# Variants of a minibinder against an Acinetobacter Roadblock/LC7 protein

The target is a Roadblock/LC7 domain-containing protein from Acinetobacter.

Target sequence: MIGQFSRTAMVFIEKTLRECEQCIGFSGAALSSPDGLVLAMHGQISGDEAAACASSLFVESETALSYIGESEPRMMLLWTANKLLALHLLKNGSIFFVTSTEKNNFNAVLKFSLETSKKLDNALSIMG

Starting binder sequence: DVYEEIIREFEELKREAREARTEEEFEEVLRRAFRALARAHALIRRYRRMGNSEELRERIEELQESNREIVRIIKETKERLDQ

The two are predicted to dock like this:
């Protein structure tokens, strides 16, 4: 799986995750493959925990959304007691997950995560 | 078969979680359990896109039950070790 991505694309992905430090209140970021394995991570985050959390959220939310005739969610922004969590299901099935301790400017976190998800989508489309 | 690999890993993890006697043993089981959970959820998503056959539904149900069981056992093990 990891060996399915070019070195150039993986270098770009790893750099993109490191650049998540630019997100206000940045805590941690991870990218998991369509098969649920960690591709890259940065910051205060366990990649395995992030992959399990993100993949579980998308599976369970899809189940719940089906009750109202909806299906696959594409993006989630969750507030917990301590953090904002932004999750993005990418076109190839990978999941981008970024967390922030920002309490006031959640729009800045949302904007950053959307822009970053587009960069990752582009990189993953080049690889595939 | 990825499905069979995941099911076997869950069975092994459940046994190891019940037998864990140290924090170190528990942390290793926990790391592997999170990885298995992520793989299982990814497979569930893949199966949902493949169709709605009885075989696929049964595999999805087994993966979901295995996910719930390993989470329960991990919680019980942590409580036991935290006494």
């Amino acid at each position: 799986m990891i060996g399915q991505f070019s070195r150039t694309a993986m270098v770009f992905i790893e750099k993109t995750l490191r650049e998540c430090e630019q997100c206000i209140g940045f805590s941690g970021a991870a990218l998991s493959s369509p098969d649920g394995l960690v591709l890259a991570m940065h910051g205060q985050i366990s990649g395995d925990e992030a992959a399990a959390c993100a993949s579980s959220l998308f599976v369970e939310s899809e189940t719940a959304l089906s009750y109202i005739g909806e299906s696959e969610p594409r993006m989630m922004l969750l507030w917990t007691a301590n953090k904002l969590l932004a999750l993005h299901l990418l076109k190839n099935g990978s999941i981008f997950f970024v967390t922030s301790t920002e309490k006031n400017n959640f729009n800045a976190v949302l904007k950053f995560s959307l822009e970053t998800s587009k960069k990752l989508d582009n990189a993953l489309s080049i690889m595939g | 078969d990825v499905y069979e690999e995941i099911i076997r890993e869950f069975e092994e993890l459940k046994r190891e979680a019940r037998e864990a006697r140290t924090e170190e043993e528990f942390e290793e089981v926990l790391r592997r359990a999170f990885r298995a959970l992520a793989r299982a959820h990814a497979l569930i998503r893949r199966y949902r896109r493949m169709g709605n056959s009885e075989e696929l539904r049964e595999r999805i149900e087994e993966l979901q039950e295995s996910n719930r069981e390993i989470v329960r056992i991990i919680k019980e093990t942590k409580e036991r070790l935290d006494q």

All structures and binding outcomes here are computed predictions, with no experimental measurements behind them.

## The middle of binder helix 2

The starting design is the first reference. F34I replaces the binder's Phe34, whose ring lies against target Asp48, Glu49 and Ala52. The variant ranks lower. It cannot be placed reliably on the target, possibly because isoleucine covers this helical surface less well than a broad ring.

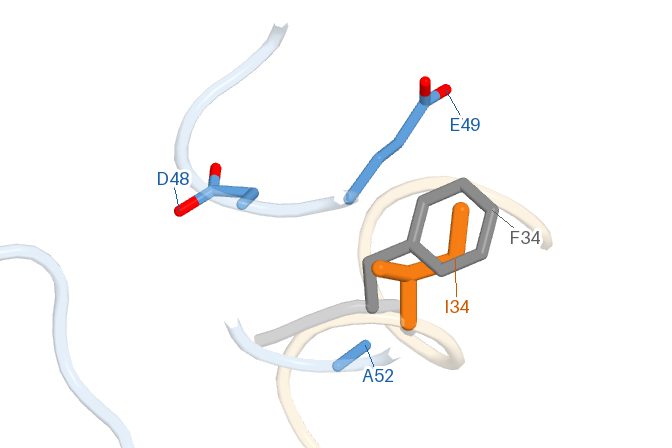
F34I beside target Asp48, Glu49 and Ala52, with the old side chain in gray, the new one in orange and target residues in blue. In every panel, a dashed line is a polar contact in that particular model; the text follows the consensus of the predictions, so the two can differ.

A38W enlarges binder Ala38, which sits against target Gly36 and Ala51. Predicted affinity decreases sharply. No dependable binding mode emerges, and the likely reason is that an indole cannot fit where the chains approach so closely.

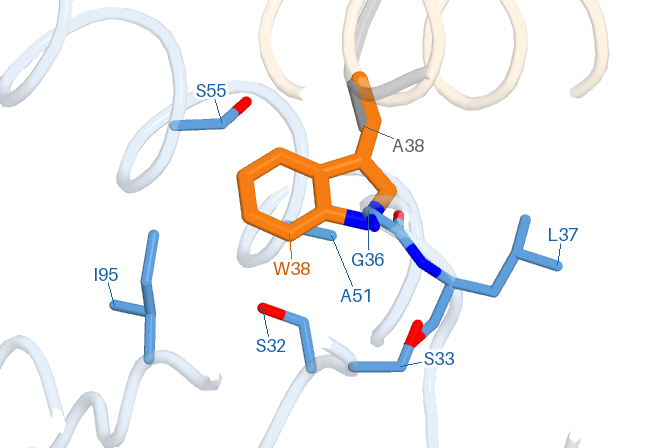
A38W laid onto the reference pose, near target Ser32, Gly36, Leu37, Ala51 and Ser55.

A38S adds a hydroxyl to the same alanine, next to target Gly36 and Ala51. The result is a large predicted gain, and this variant becomes the reference. Ser38 hydrogen-bonds to the backbone of both residues and contacts target Ala52. Elsewhere, binder His41 gains a hydrogen bond to target Ser56, while binder Arg35 loses its salt bridge to target Asp48. Serine probably satisfies backbone polar groups without crowding them.

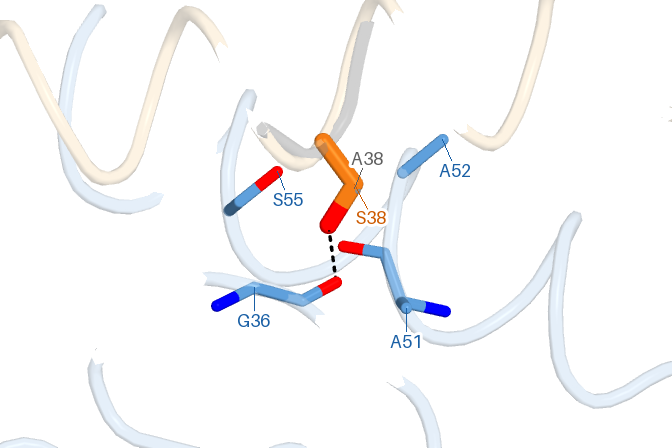
A38S with target Gly36, Ala51, Ala52 and Ser55.

H41T changes binder His41, which touches target Ser55, Ser56 and Val59 and hydrogen-bonds to Ser56. This variant is expected to be a much weaker binder. Thr41 retains only the Ser55 contact, suggesting that it is too short to span this part of the target helix.

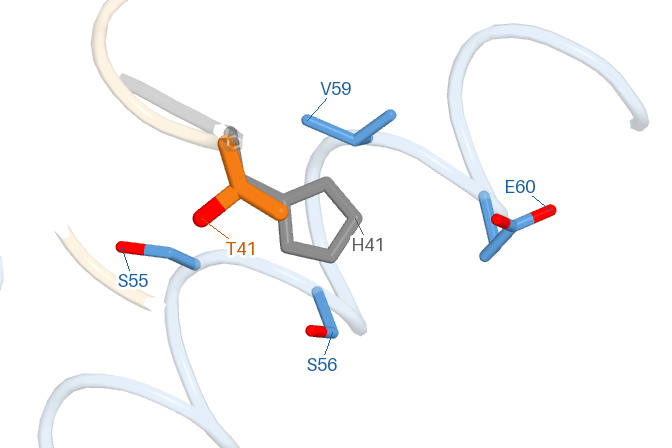
H41T with target Ser55, Ser56, Val59 and Glu60.

## The acidic flanks and the serines between them

L30K puts a positive charge at binder Leu30, which has no persistent contact with the target. The ranking is essentially unchanged, and the reference stays. Lys30 only grazes target Glu49. Binder Arg31 gains a salt bridge to target Asp48, but binder His41 loses its hydrogen bond, so the shifts may offset one another.

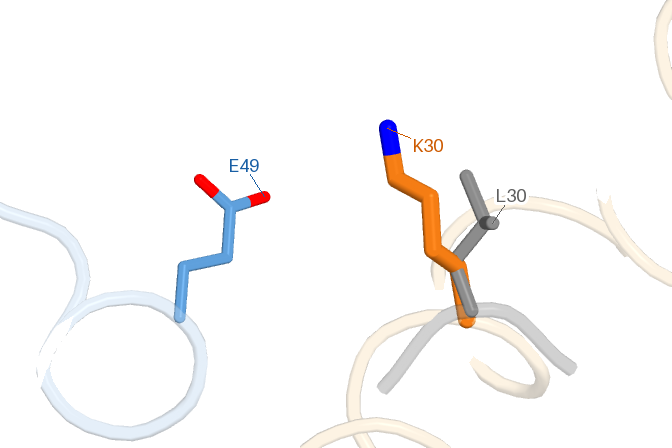
L30K with target Glu49.

S38E/R48E replaces binder Ser38, which bonds to the backbone of target Gly36 and Ala51, and binder Arg48, which pairs with target Glu62 and hydrogen-bonds to target Thr63 and the Val59 backbone. A large predicted loss follows. The complex has no reliable arrangement. Crowding at binder position 38 and charge repulsion at position 48 are both plausible, but their effects cannot be separated.

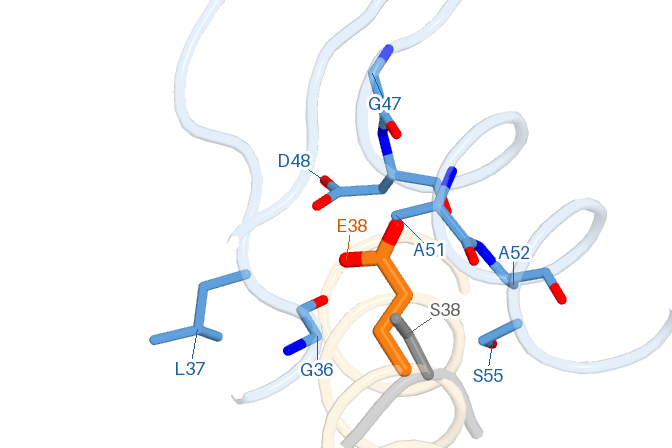
S38E laid onto the reference pose, near target Gly36, Leu37, Asp48, Ala51 and Ala52.

R49N removes the charge of binder Arg49, which in the reference forms salt bridges with target Glu62 and Glu72. The change is predicted to be harmful. Asn49 makes no lasting contact and the binder's His41 hydrogen bond disappears, although binder Ile44 now meets target Val59. Weaker attraction to the acidic patch is a likely cause.

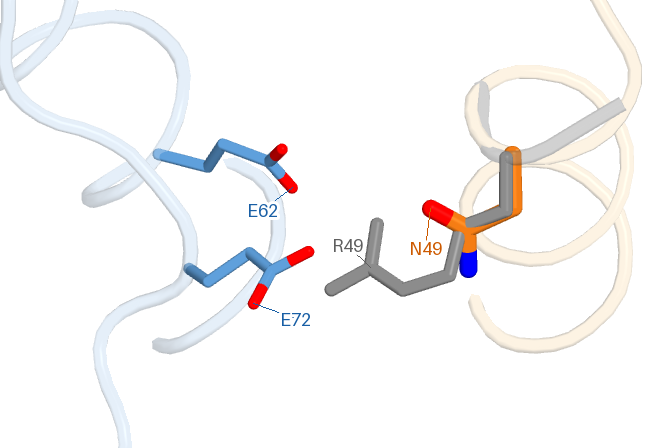
R49N with target Glu62 and Glu72.

H41N substitutes an amide for the binder imidazole that contacts target Ser55, Ser56 and Val59. Predicted affinity increases, and the change joins A38S in the reference. Asn41 hydrogen-bonds to both serines and still reaches Val59. This polar fit appears to outweigh what binder Ser38 gives up: its bond to the target Ala51 backbone and its contact with Ala52.

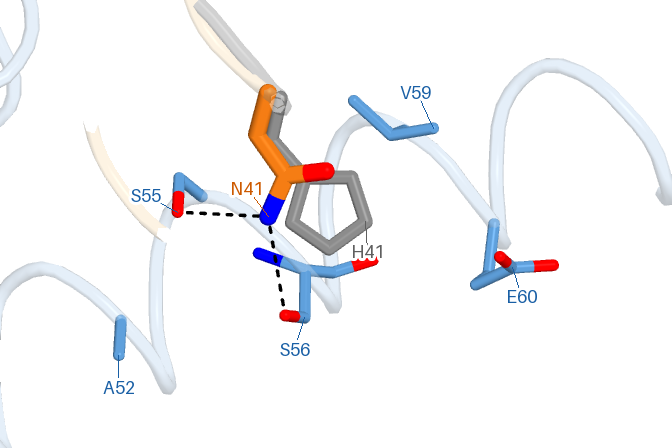
H41N with target Ala52, Ser55, Ser56, Val59 and Glu60.

## The interface rim and the surface around target Ala52

V2I/R46K alters binder Val2, in helix 1 and outside the interface, and binder Arg46, which brushes target Asp35. The pair is predicted to be harmless, but brings no gain and is not kept. Neither new residue engages the target steadily, consistent with little having been at stake.

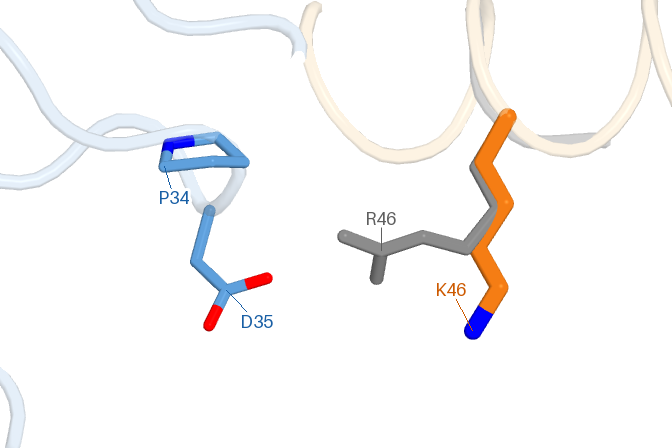
R46K with target Pro34 and Asp35.

L30K is now made in the reference carrying Asn41, where binder Leu30 still lacks a steady partner. The variant ranks about level and is set aside. Lys30 does form a salt bridge with target Glu49 this time. An ion pair at the rim may barely repay the cost of displacing water.

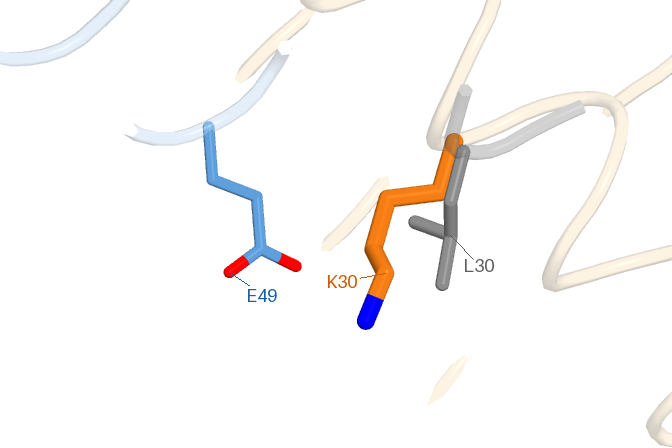
L30K in the Asn41 background, with target Glu49.

L30K/L37V combines that change at the unengaged Leu30 with a shortening of binder Leu37, which rests on target Ala52. This variant ranks higher, and both changes enter the reference. Val37 keeps the Ala52 contact, while binder Lys30 and Arg31 form salt bridges with target Glu49 and Asp48, respectively. Since L30K alone is neutral, L37V makes the difference here, though it may need Lys30 to do so. The smaller side chain perhaps lets the helices settle together more comfortably.

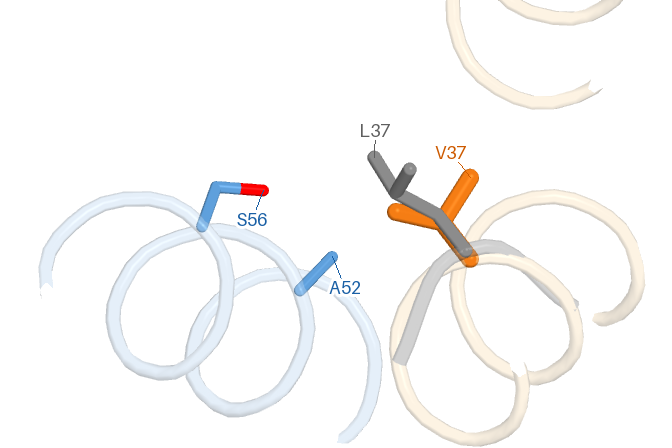
L37V with target Ala52 and Ser56.

F34K/R45V replaces binder Phe34, on target Asp48, Glu49 and Ala52, and binder Arg45, which contacts target Val59 and Leu89 and pairs with Glu72. Predicted affinity decreases steeply. The binder adopts a different pose, with its Lys34 bridging to target Glu62 and Glu72 and its Val45 against target Asp48 and Glu49. Together the changes seem to remove what holds the original orientation, but neither can be blamed alone.

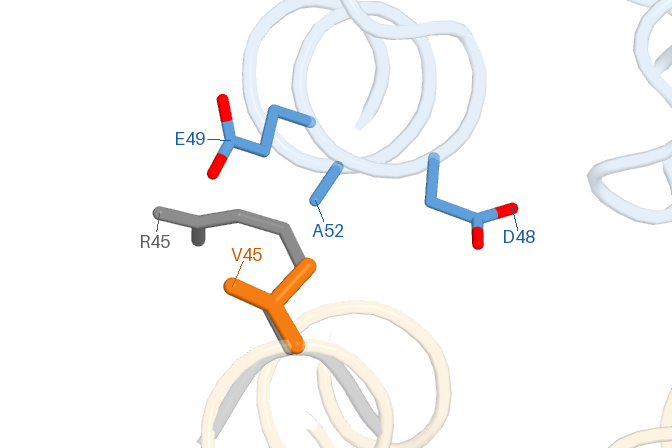
R45V with target Asp48, Glu49 and Ala52, the reference binder laid onto the variant's pose.

## The target's Gly36 loop and adjacent helix

S38H puts a ring in place of binder Ser38, which bonds to the target Gly36 backbone and touches target Ala51. The variant ranks far lower. His38 keeps that hydrogen bond and also reaches target Ser32 and Leu37, but binder Arg35 and Arg39 both lose contact with Leu37. The added bulk probably props the binder away from the loop.

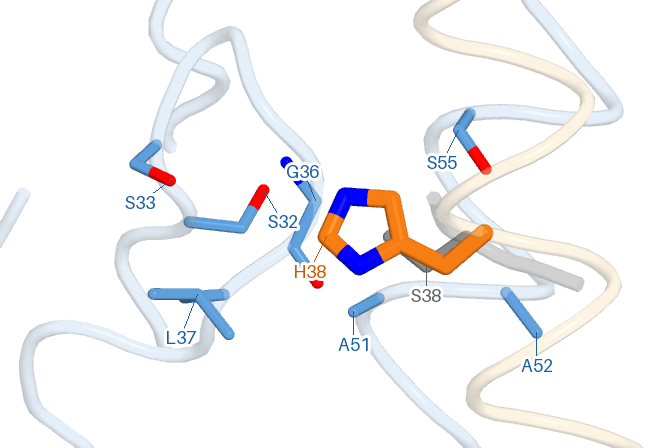
S38H with target Ser32, Gly36, Leu37 and Ala51 among the surrounding residues.

R39I/S53D changes binder Arg39, which leans on target Leu37, and binder Ser53, a loop residue off the interface. Predicted affinity holds steady, and the reference is retained. Ile39 preserves the Leu37 contact and Asp53 finds no partner, suggesting that position 39 offers nonpolar surface and does not need its charge.

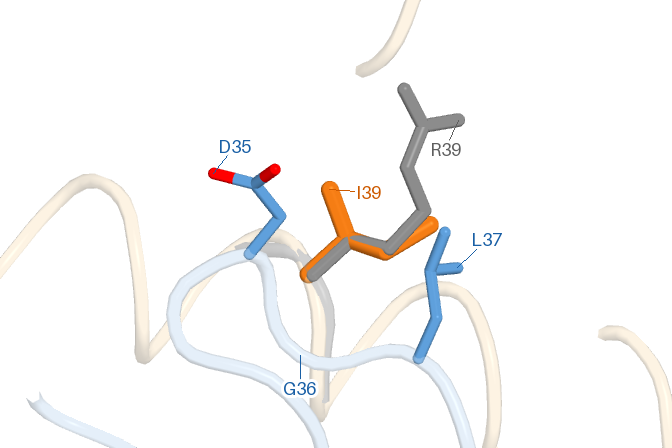
R39I with target Asp35, Gly36 and Leu37.

F34I is repeated in the current reference, where binder Phe34 still covers target Asp48, Glu49 and Ala52. The predicted loss is large. Ile34 no longer reaches Ala52, and the salt bridges of binder Lys30 and Arg31 vanish, although binder Arg35 picks up target Asp48. The ring may both fill this surface and position its charged neighbors.

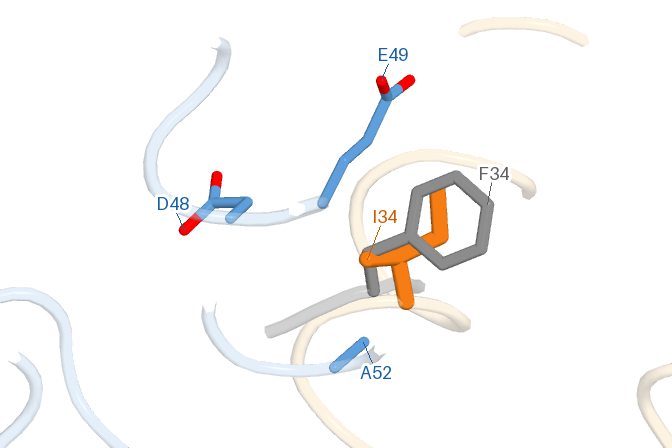
F34I in the Lys30/Val37 background, with target Asp48, Glu49 and Ala52.

K30N/N41E replaces binder Lys30, paired with target Glu49, and binder Asn41, which bonds to target Ser55 and Ser56 and touches Val59. A much weaker binder is expected. Asn30 reduces the salt bridge to a hydrogen bond, and Glu41 stays against the same target residues but loses the bond to Ser55. Partly burying a carboxylate against an acidic target may be costly, although neither change is tested alone.

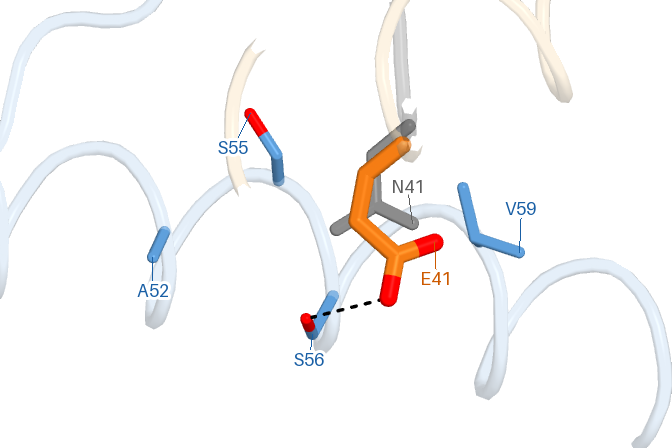
N41E with target Ala52, Ser55, Ser56 and Val59.

## The whole interface

The best design overall is L30K/L37V/A38S/H41N. It ranks far higher than the start, and its interface is predicted with confidence.

Final binder sequence: DVYEEIIREFEELKREAREARTEEEFEEVKRRAFRAVSRANALIRRYRRMGNSEELRERIEELQESNREIVRIIKETKERLDQ

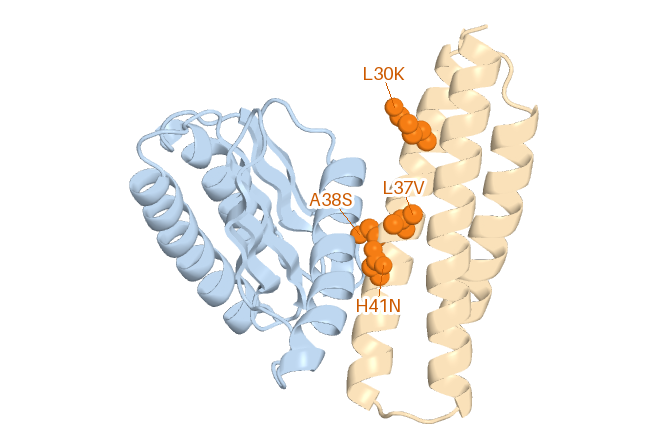
The final complex, with the target in pale blue, the binder in pale orange and the side chains that differ from the start as orange spheres.

The predictions favor a binder that lays helix 2 closely against the target's Gly36 loop and the helix running from Asp48 to Thr63. At the center, they favor an aromatic ring at binder position 34, a compact valine at 37 (tested only alongside Lys30), a serine at 38 that bonds to the target backbone, and a neutral amide at 41 that reaches target Ser55 and Ser56.

On the flanks, the predictions favor basic side chains facing the target's acids. Binder Lys30, Arg31, Arg45, Arg46 and Arg48 pair with target Glu49, Asp48, Glu72, Asp35 and Glu62, respectively, although an added salt bridge does not by itself ensure a predicted gain. Arginine is also preferred to asparagine at binder position 49 where tested, even though it has no steady contact in the final model. Positions 39 and 46 tolerate isoleucine and lysine, respectively.

The predictions disfavor bulk at binder position 38, isoleucine in place of the ring at 34, and a side chain as short as threonine at 41. On the evidence of paired changes only, they also argue against adding glutamates to the binding face or giving up Phe34 and Arg45 together.